The target was the HTH LytTR-type domain-containing protein from Emticicia.

Target sequence: MKTIENANQVSIGGRQKVCPNEVIMLQADVNYSIIHLSDGTKLIVATTLKKLEERFRQFAFIRMNKSYLVNQQFVVEEHENAMKLSNSIIINFSRRRGRNWKERQTL

Starting minibinder sequence: QNYSEAELIEIAAKDKSMSAQLFAIFKYVEKNVPRSKLTRDVMVSKHKEFVAILEKKGVVSKKRANELRDRVEAEAEEFDPNDDDD

A model of the two together, with the target as the first chain:
């Protein structure tokens, strides 16, 4: 029953697991995905970003567009339709996802 | 995306990280096998083909080549030829 170890690690493929709090973002690259870690390391896997999004669903990750799945923990600036990450990359929402995000921010 | 074999060898030689070498191996297969013909068995055999090229040219040690071959097999376990990520 219990399952603390499942909450702490996510399988990314290639028999690799990562801790979500070490992942800045995941990026689709044609047939592969690139995982950007907080220490600057990049991992590449054959697992699609769609499948990785499903595996990261229980964590505070935001699917910005077809190419980027972003860890909210590493967002340093939130703009109207974009987020700036701790690695200085600025990622835009797709049109639909940007609209859904704005709706979530209204109180 | 349109890397020559020589360019892929150079990528793997210049950055000796596992990720850079896997990138070169993945792009070799993408260049030589259409996605529609890519099966798990073709994936494994074609990826290992490039690992053997890198080993023969001295770009990777025998130990690293074995690590790359093991990783290729692990990546193939999750490969779904029907998976469309566009």
């Amino acid at each position: 029953m219990k399952t603390i170890e499942n909450a702490n690690q996510v399988s990314i493929g290639g028999r690799q697991k990562v801790c979500p709090n070490e992942v800045i973002m995941l990026q689709a690259d044609v047939n592969y995905s690139i995982i950007h870690l907080s220490d600057g390391t990049k991992l590449i896997v054959a697992t699609t970003l769609k499948k990785l999004e499903e595996r990261f669903r229980q964590f505070a990750f935001i699917r910005m567009n077809k190419s980027y799945l972003v860890n909210q923990q590493f967002v340093v600036e939130e703009h109207e339709n974009a987020m700036k990450l701790s690695n200085s990359i600025i990622i835009n929402f797709s049109r639909r996802r940007g609209r859904n995000w704005k709706e979530r921010q209204t109180l | 995306q349109n890397y020559s074999e020589a360019e892929l060898i150079e990528i793997a030689a210049k950055d000796k990280s596992m990720s850079a070498q896997l990138f070169a191996i993945f792009k070799y297969v993408e260049k030589n096998v259409p996605r529609s013909k890519l099966t798990r068995d073709v994936m494994v055999s074609k990826h290992k083909e490039f690992v053997a090229i890198l080993e023969k040219k001295g770009v990777v040690s025998k130990k690293r080549a074995n690590e790359l071959r093991d990783r290729v097999e692990a990546e193939a376990e999750e490969f779904d030829p029907n998976d469309d990520d566009d």

All structures and binding outcomes here were computed, and none was measured.

## Mutant 1: E78D

Once E78D was introduced, the design became a tighter predicted binder. In binder helix 4, E78 had hydrogen-bonded to target T47 and formed a salt bridge with target R55. The shorter aspartate kept only the salt bridge, while binder E30 gained a hydrogen bond to the target N31 backbone and packing against target Y32. The benefit may therefore have come from how the whole binder settled. E78D entered the baseline.

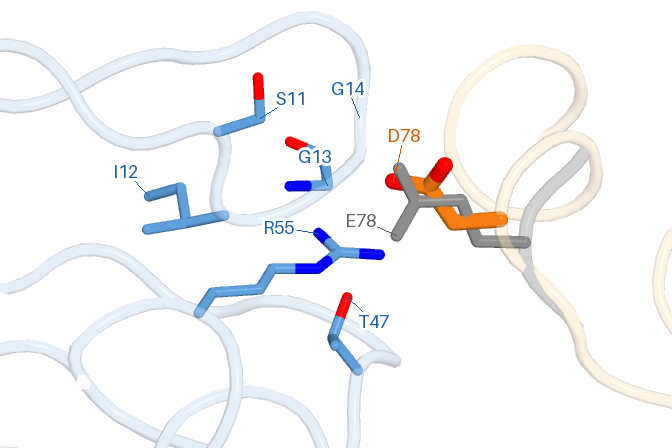
E78D near target T47 and R55, with the old side chain gray, the new one orange and target residues blue. Each close-up shows one of several predicted models, with close polar atoms joined by dashes; the text counts only contacts that most of the models share.

## Mutant 2: F26K

Entry — F26K: a large predicted regression from the baseline. F26, in binder helix 2, had rested against target Y32, I44 and V45, with a backbone hydrogen bond to that tyrosine. With lysine there, the binder could not be placed reliably on the target. A charged chain was probably a poor substitute for an aromatic ring on this hydrophobic patch. The edit was dropped.

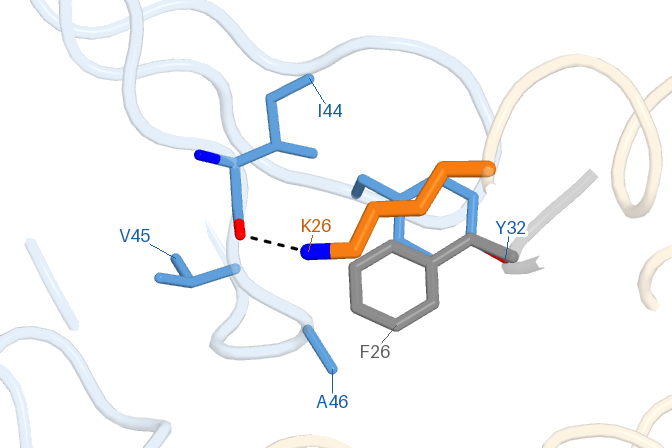
F26K with target Y32, I44, V45 and A46.

## Mutant 3: R35Q

Relative to the baseline, R35Q made a poorer predicted binder. R35, in a binder loop, had packed against target N31, and glutamine hydrogen-bonded to it instead. However, binder E30 lost its bond to the target N31 backbone, and binder R71 came away from target G14. The new hydrogen bond apparently did not make up for these losses, and R35 stayed.

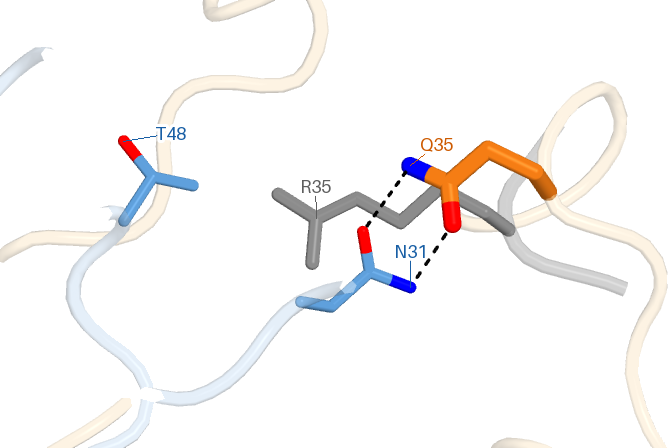
R35Q with target N31 and T48.

## Mutant 4: F26K, D83E, D85N

F26K, D83E and D85N vs. the baseline: far weaker predicted binding. Binder K26 lay against target Y32 and I44 and bonded to the latter's backbone, but lacked the phenylalanine's contact with target V45 and hydrogen bond to target Y32. Binder E30 and R71 also lost hydrogen bonds.

The binder's tail, previously almost free, gained contacts. Its E83 formed a hydrogen bond with target T48 and a salt bridge with target K51, and its N85 bonded to target S33 and the backbone of target Y32 and L49. Given its effect alone, F26K was the likeliest cause of the decline. The set was discarded.

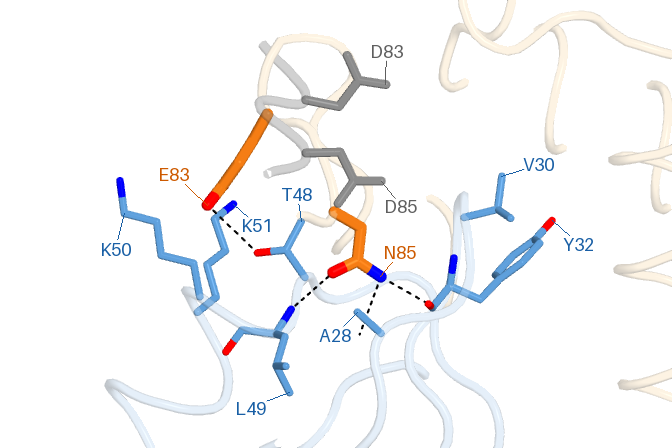
D85N and D83E near target Y32, T48, L49 and K51, with the old binder laid onto the new pose.

## Mutant 5: S19M, E30L, R35W

The modeled complex suggested that S19M, E30L and R35W together loosened binding versus the baseline. In binder helix 2, M19 traded serine's hydrogen bond to the target K42 backbone for packing against target I34, K42, L43 and I44. Binder L30 still touched target V30 and Y32 but lost the bond to target N31, against which binder W35 packed as arginine had. Added hydrophobic contact may not have repaid the lost hydrogen bonds, though no single edit could be blamed. None was kept.

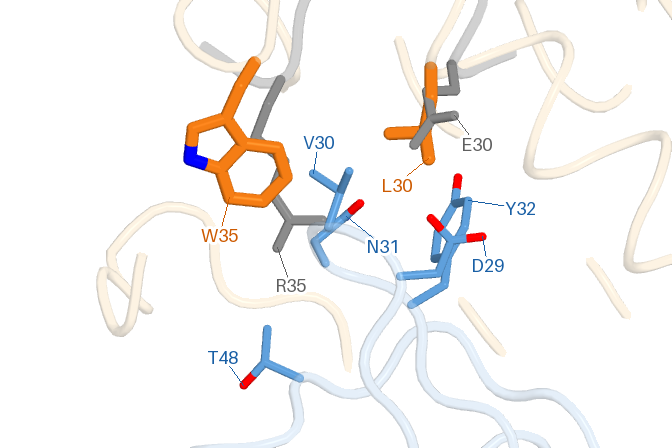
E30L and R35W with target V30, N31 and Y32.

## Mutant 6: L22A, R35K, D86Q

Once L22A, R35K and D86Q were introduced, predicted binding became much weaker. Binder L22, in helix 2, had only grazed target I44, as had the binder's terminal D86 with target K66, while binder R35 had leaned on target N31. The mutant had no dependable placement on the target. These modest old contacts did not explain so large a loss, and the edits could not be separated. The baseline stood.

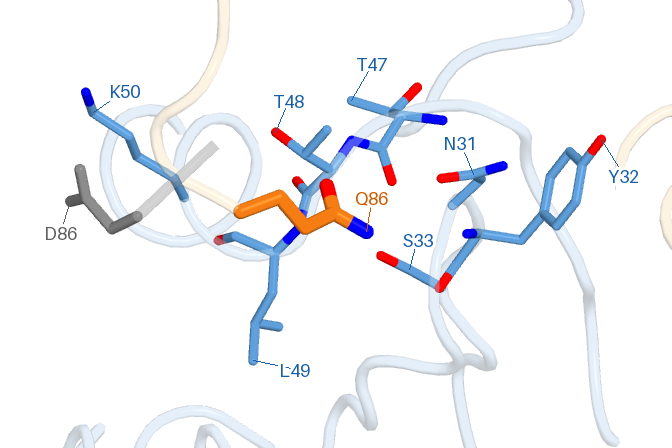
D86Q near target T48, L49 and K50, with the mutant laid onto the earlier design's pose.

## Mutant 7: E77D

Entry — E77D: a step back from the baseline in predicted binding. E77, in binder helix 4, had formed a salt bridge with target R15, whereas aspartate held no lasting contact. Binder E30 also lost its hold on target N31 and Y32, and binder R71 its bond to the target I44 backbone. The shortening that had helped at position 78 seemed here to put the charge out of reach. E77 was retained.

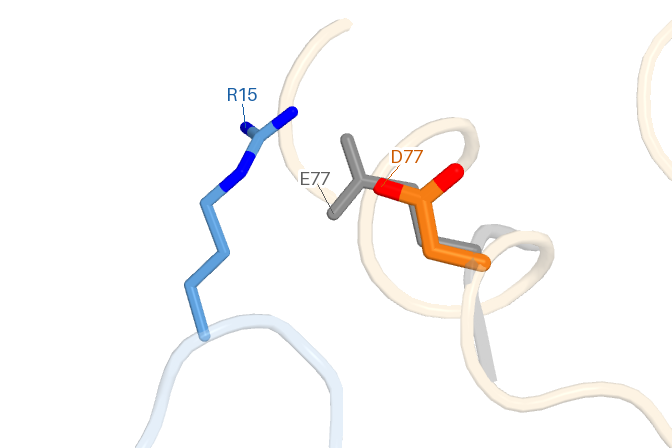
E77D with target R15.

## Mutant 8: E30D, D83E, D85N

Relative to the baseline, E30D, D83E and D85N made a better predicted binder. Binder D30 kept the packing against target V30 and Y32 and hydrogen-bonded to target N31. In the tail, where D83 had made no stable contact, E83 bonded to target T48 and formed salt bridges with target K50 and K51. Binder D85 had merely brushed target T48, but N85 nestled against target A28 and T48 and bonded to the backbone of target V30, Y32 and L49.

Binder R35 and L38 also gained contacts with target N31, and binder M43 with target Y32, although binder F26 and R71 lost hydrogen bonds. Anchoring the tail plausibly helped, now with F26 intact, but no edit was isolated. All three entered the baseline.

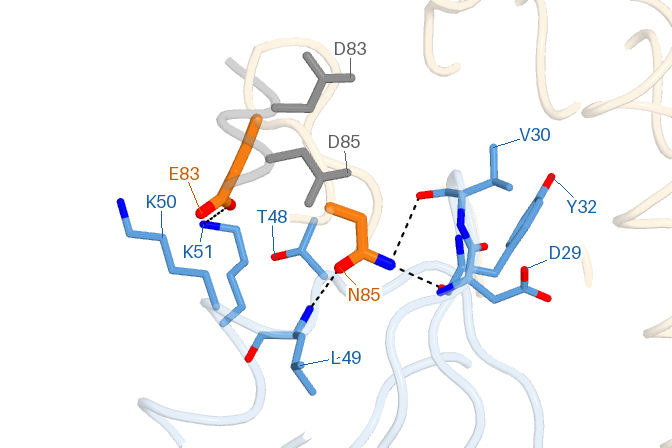
D85N and D83E near target V30, Y32 and T48 to K51, with the old binder laid onto the new pose.

## Mutant 9: D30Y

D30Y vs. the baseline: weaker in the prediction. The tyrosine packed against target V30 and N31 but gave up aspartate's hydrogen bond to target N31 and contact with target Y32. Binder L38 and M43 also lost packing, suggesting that the bulky ring disturbed the fit around this target loop. D30 stayed.

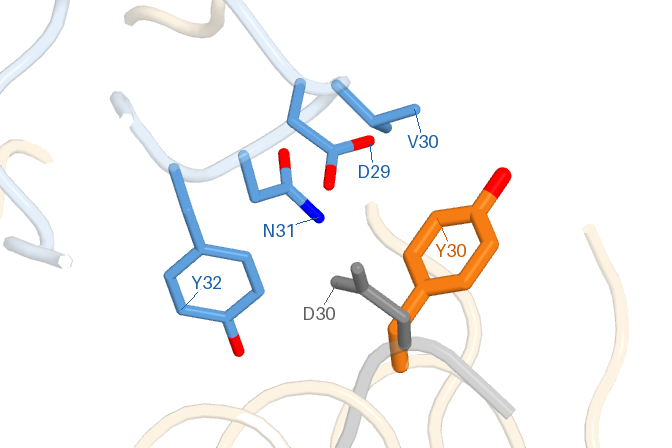
D30Y with target D29, V30, N31 and Y32.

## Mutant 10: R71Q

The modeled complex suggested that R71Q left binding about level with the baseline. R71, in binder helix 4, had packed against and hydrogen-bonded to target Q16. Glutamine bonded to the target G14 backbone instead, and binder E83 lost its packing against target K50. One polar contact seemed to stand in for another, and the edit was not adopted.

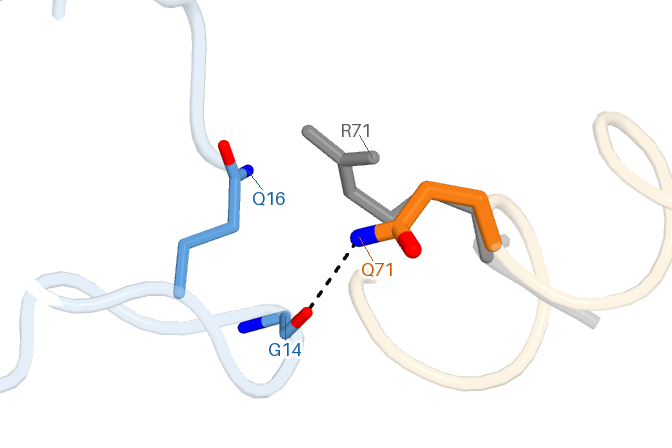
R71Q with target G14 and Q16.

## Mutant 11: L38I

Once L38I was introduced, the design became a weaker predicted binder. L38, in a binder loop, had sat against target N31, which isoleucine scarcely reached. Branching closer to the backbone probably suited that spot less well, and new contacts between binder N85 and target V30 did not compensate. L38 was kept.

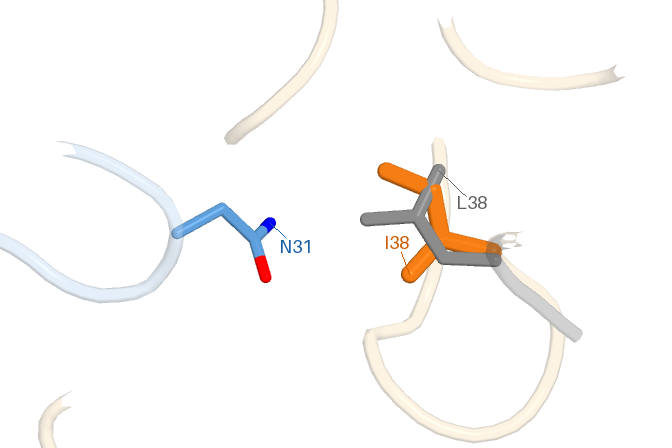
L38I with target N31.

## Mutant 12: N85D

Entry — N85D: a predicted regression from the baseline. Restoring aspartate to the binder's tail removed the packing against target A28 and T48 and the bonds to target backbone, leaving only glancing contact with target R63 and K66. Binder D80 and E83 both lost their salt bridges to target K51.

This reversal isolated one edit of mutant 8 and showed that N85 contributed in its own right. An amide can donate hydrogen bonds to backbone carbonyls and a carboxylate cannot, which may explain why asparagine held the tail in place. N85 stayed.

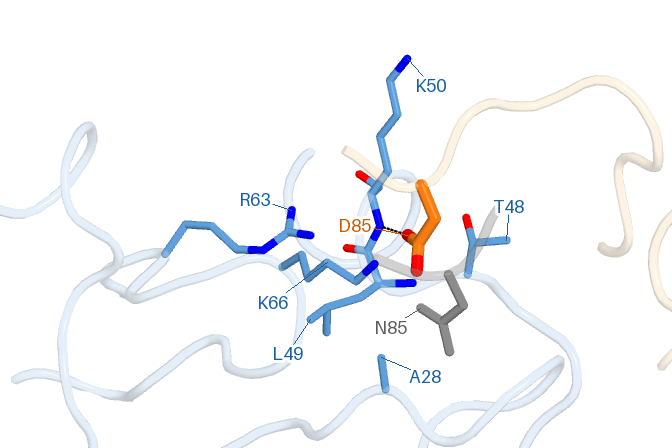
N85D near target A28, T48, R63 and K66, with the old binder laid onto the new pose.

## Mutant 13: D84Y

Relative to the baseline, D84Y made a poorer predicted binder. D84, in the binder's tail, had only skimmed target T48, and tyrosine made similarly faint contact with target V30, N31 and T48. Meanwhile, binder M43 lost its packing against target Y32 and A46, and binder D78 its bond to the target G14 backbone. The cost appeared to be indirect. The edit was dropped.

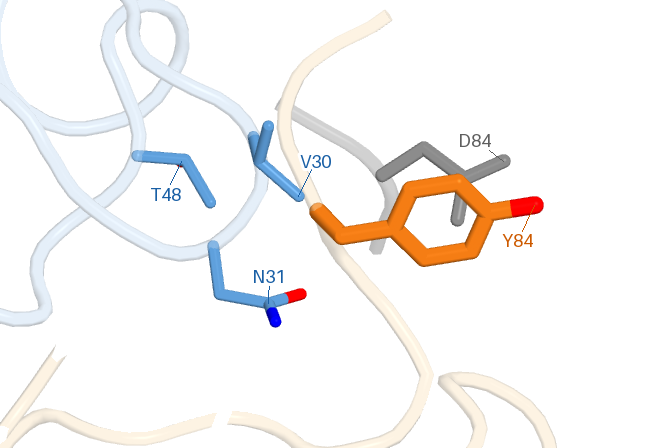
D84Y with target V30, N31 and T48.

## Mutant 14: E75T

E75T vs. the baseline: stronger predicted binding. E75, in binder helix 4, had lain against target G14 and V45 and bonded to the target A46 backbone. Threonine gave up that bond and packed against target V45 and A46, and binder F79 also came to rest on target A46. A small, uncharged side chain plausibly fitted this nonpolar surface better. The gain came despite losses elsewhere, including the salt bridge from binder D78 to target R55. E75T joined the baseline.

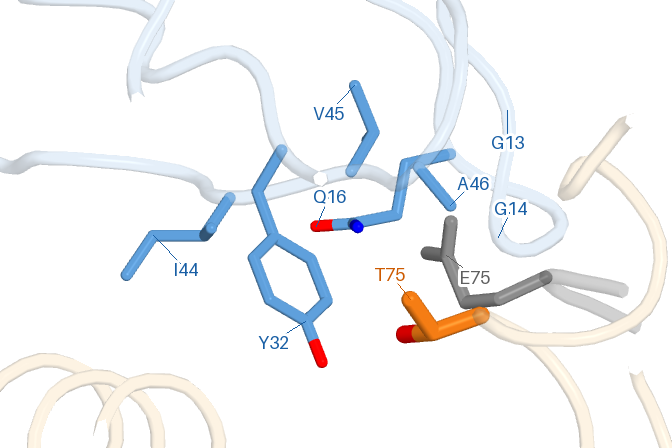
E75T with target G14, V45 and A46.

## Mutant 15: D30Q

The modeled complex suggested that D30Q loosened binding versus the baseline. Glutamine still touched target V30 but bonded to the target D29 backbone, abandoning target N31 and Y32. Binder D80 also lost its salt bridge with target K51. As with tyrosine, losing the hydrogen bond to target N31 and the packing against target Y32 seemed costly. D30 was retained.

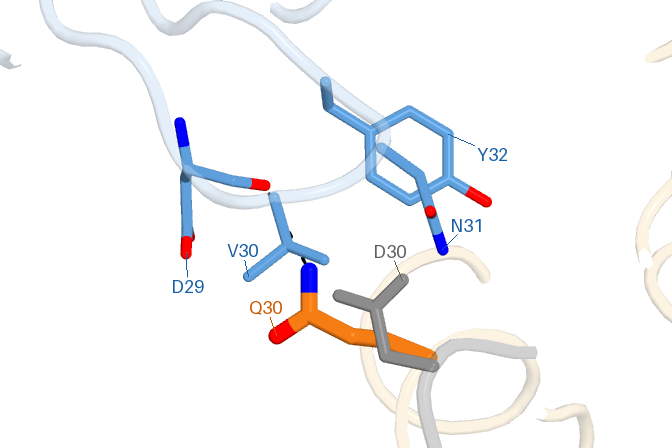
D30Q with target D29, V30, N31 and Y32.

## Mutant 16: R71Q

Once R71Q was introduced, this time alongside T75, predicted binding became neither appreciably tighter nor weaker. Binder R71 was by now only in marginal contact with target Q16, and glutamine again bonded to the target G14 backbone. The position appeared to accept either polar residue, and the baseline was unchanged.

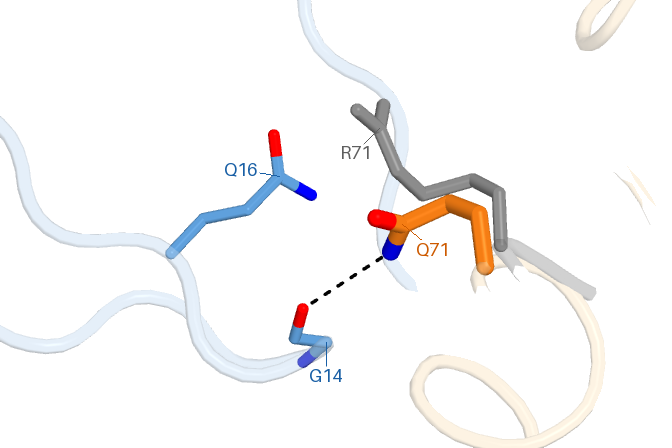
R71Q beside target G14 and Q16.

## The design and its target

The best design was mutant 14, carrying E30D, E75T, E78D, D83E and D85N. It was predicted to bind far better than the start, with a confidently modeled interface.

Final sequence: QNYSEAELIEIAAKDKSMSAQLFAIFKYVDKNVPRSKLTRDVMVSKHKEFVAILEKKGVVSKKRANELRDRVEATAEDFDPNEDND

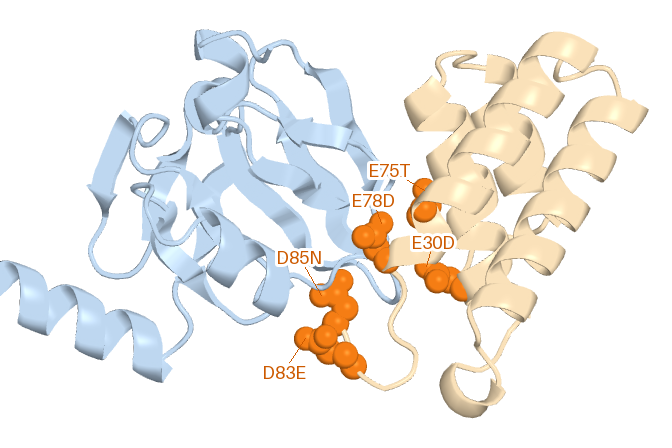
The whole final complex, with the target pale blue, the binder pale orange and side chains that differ from the start as orange spheres.

The predictions favored hydrophobic cover for target Y32, I44, V45 and A46. Binder F26 and the small, neutral T75 supplied it, together with F23, M43, H47 and F79, which were never edited. Around target V30 to Y32, the preferred binder residues were a short acid at 30, arginine at 35 and leucine at 38. In helix 4, the predictions favored glutamate at 77, long enough to reach target R15, and the shorter aspartate at 78, beside target G13 and G14. In the tail, they favored an amide at 85 to bond with target backbone, accompanied by acids at 80 and 83 facing target K51.

Binder position 71 took arginine or glutamine about equally. The predictions argued most strongly against lysine at 26, and also against tyrosine or glutamine at 30, glutamine at 35, isoleucine at 38, tyrosine at 84 and aspartate at 77 or 85.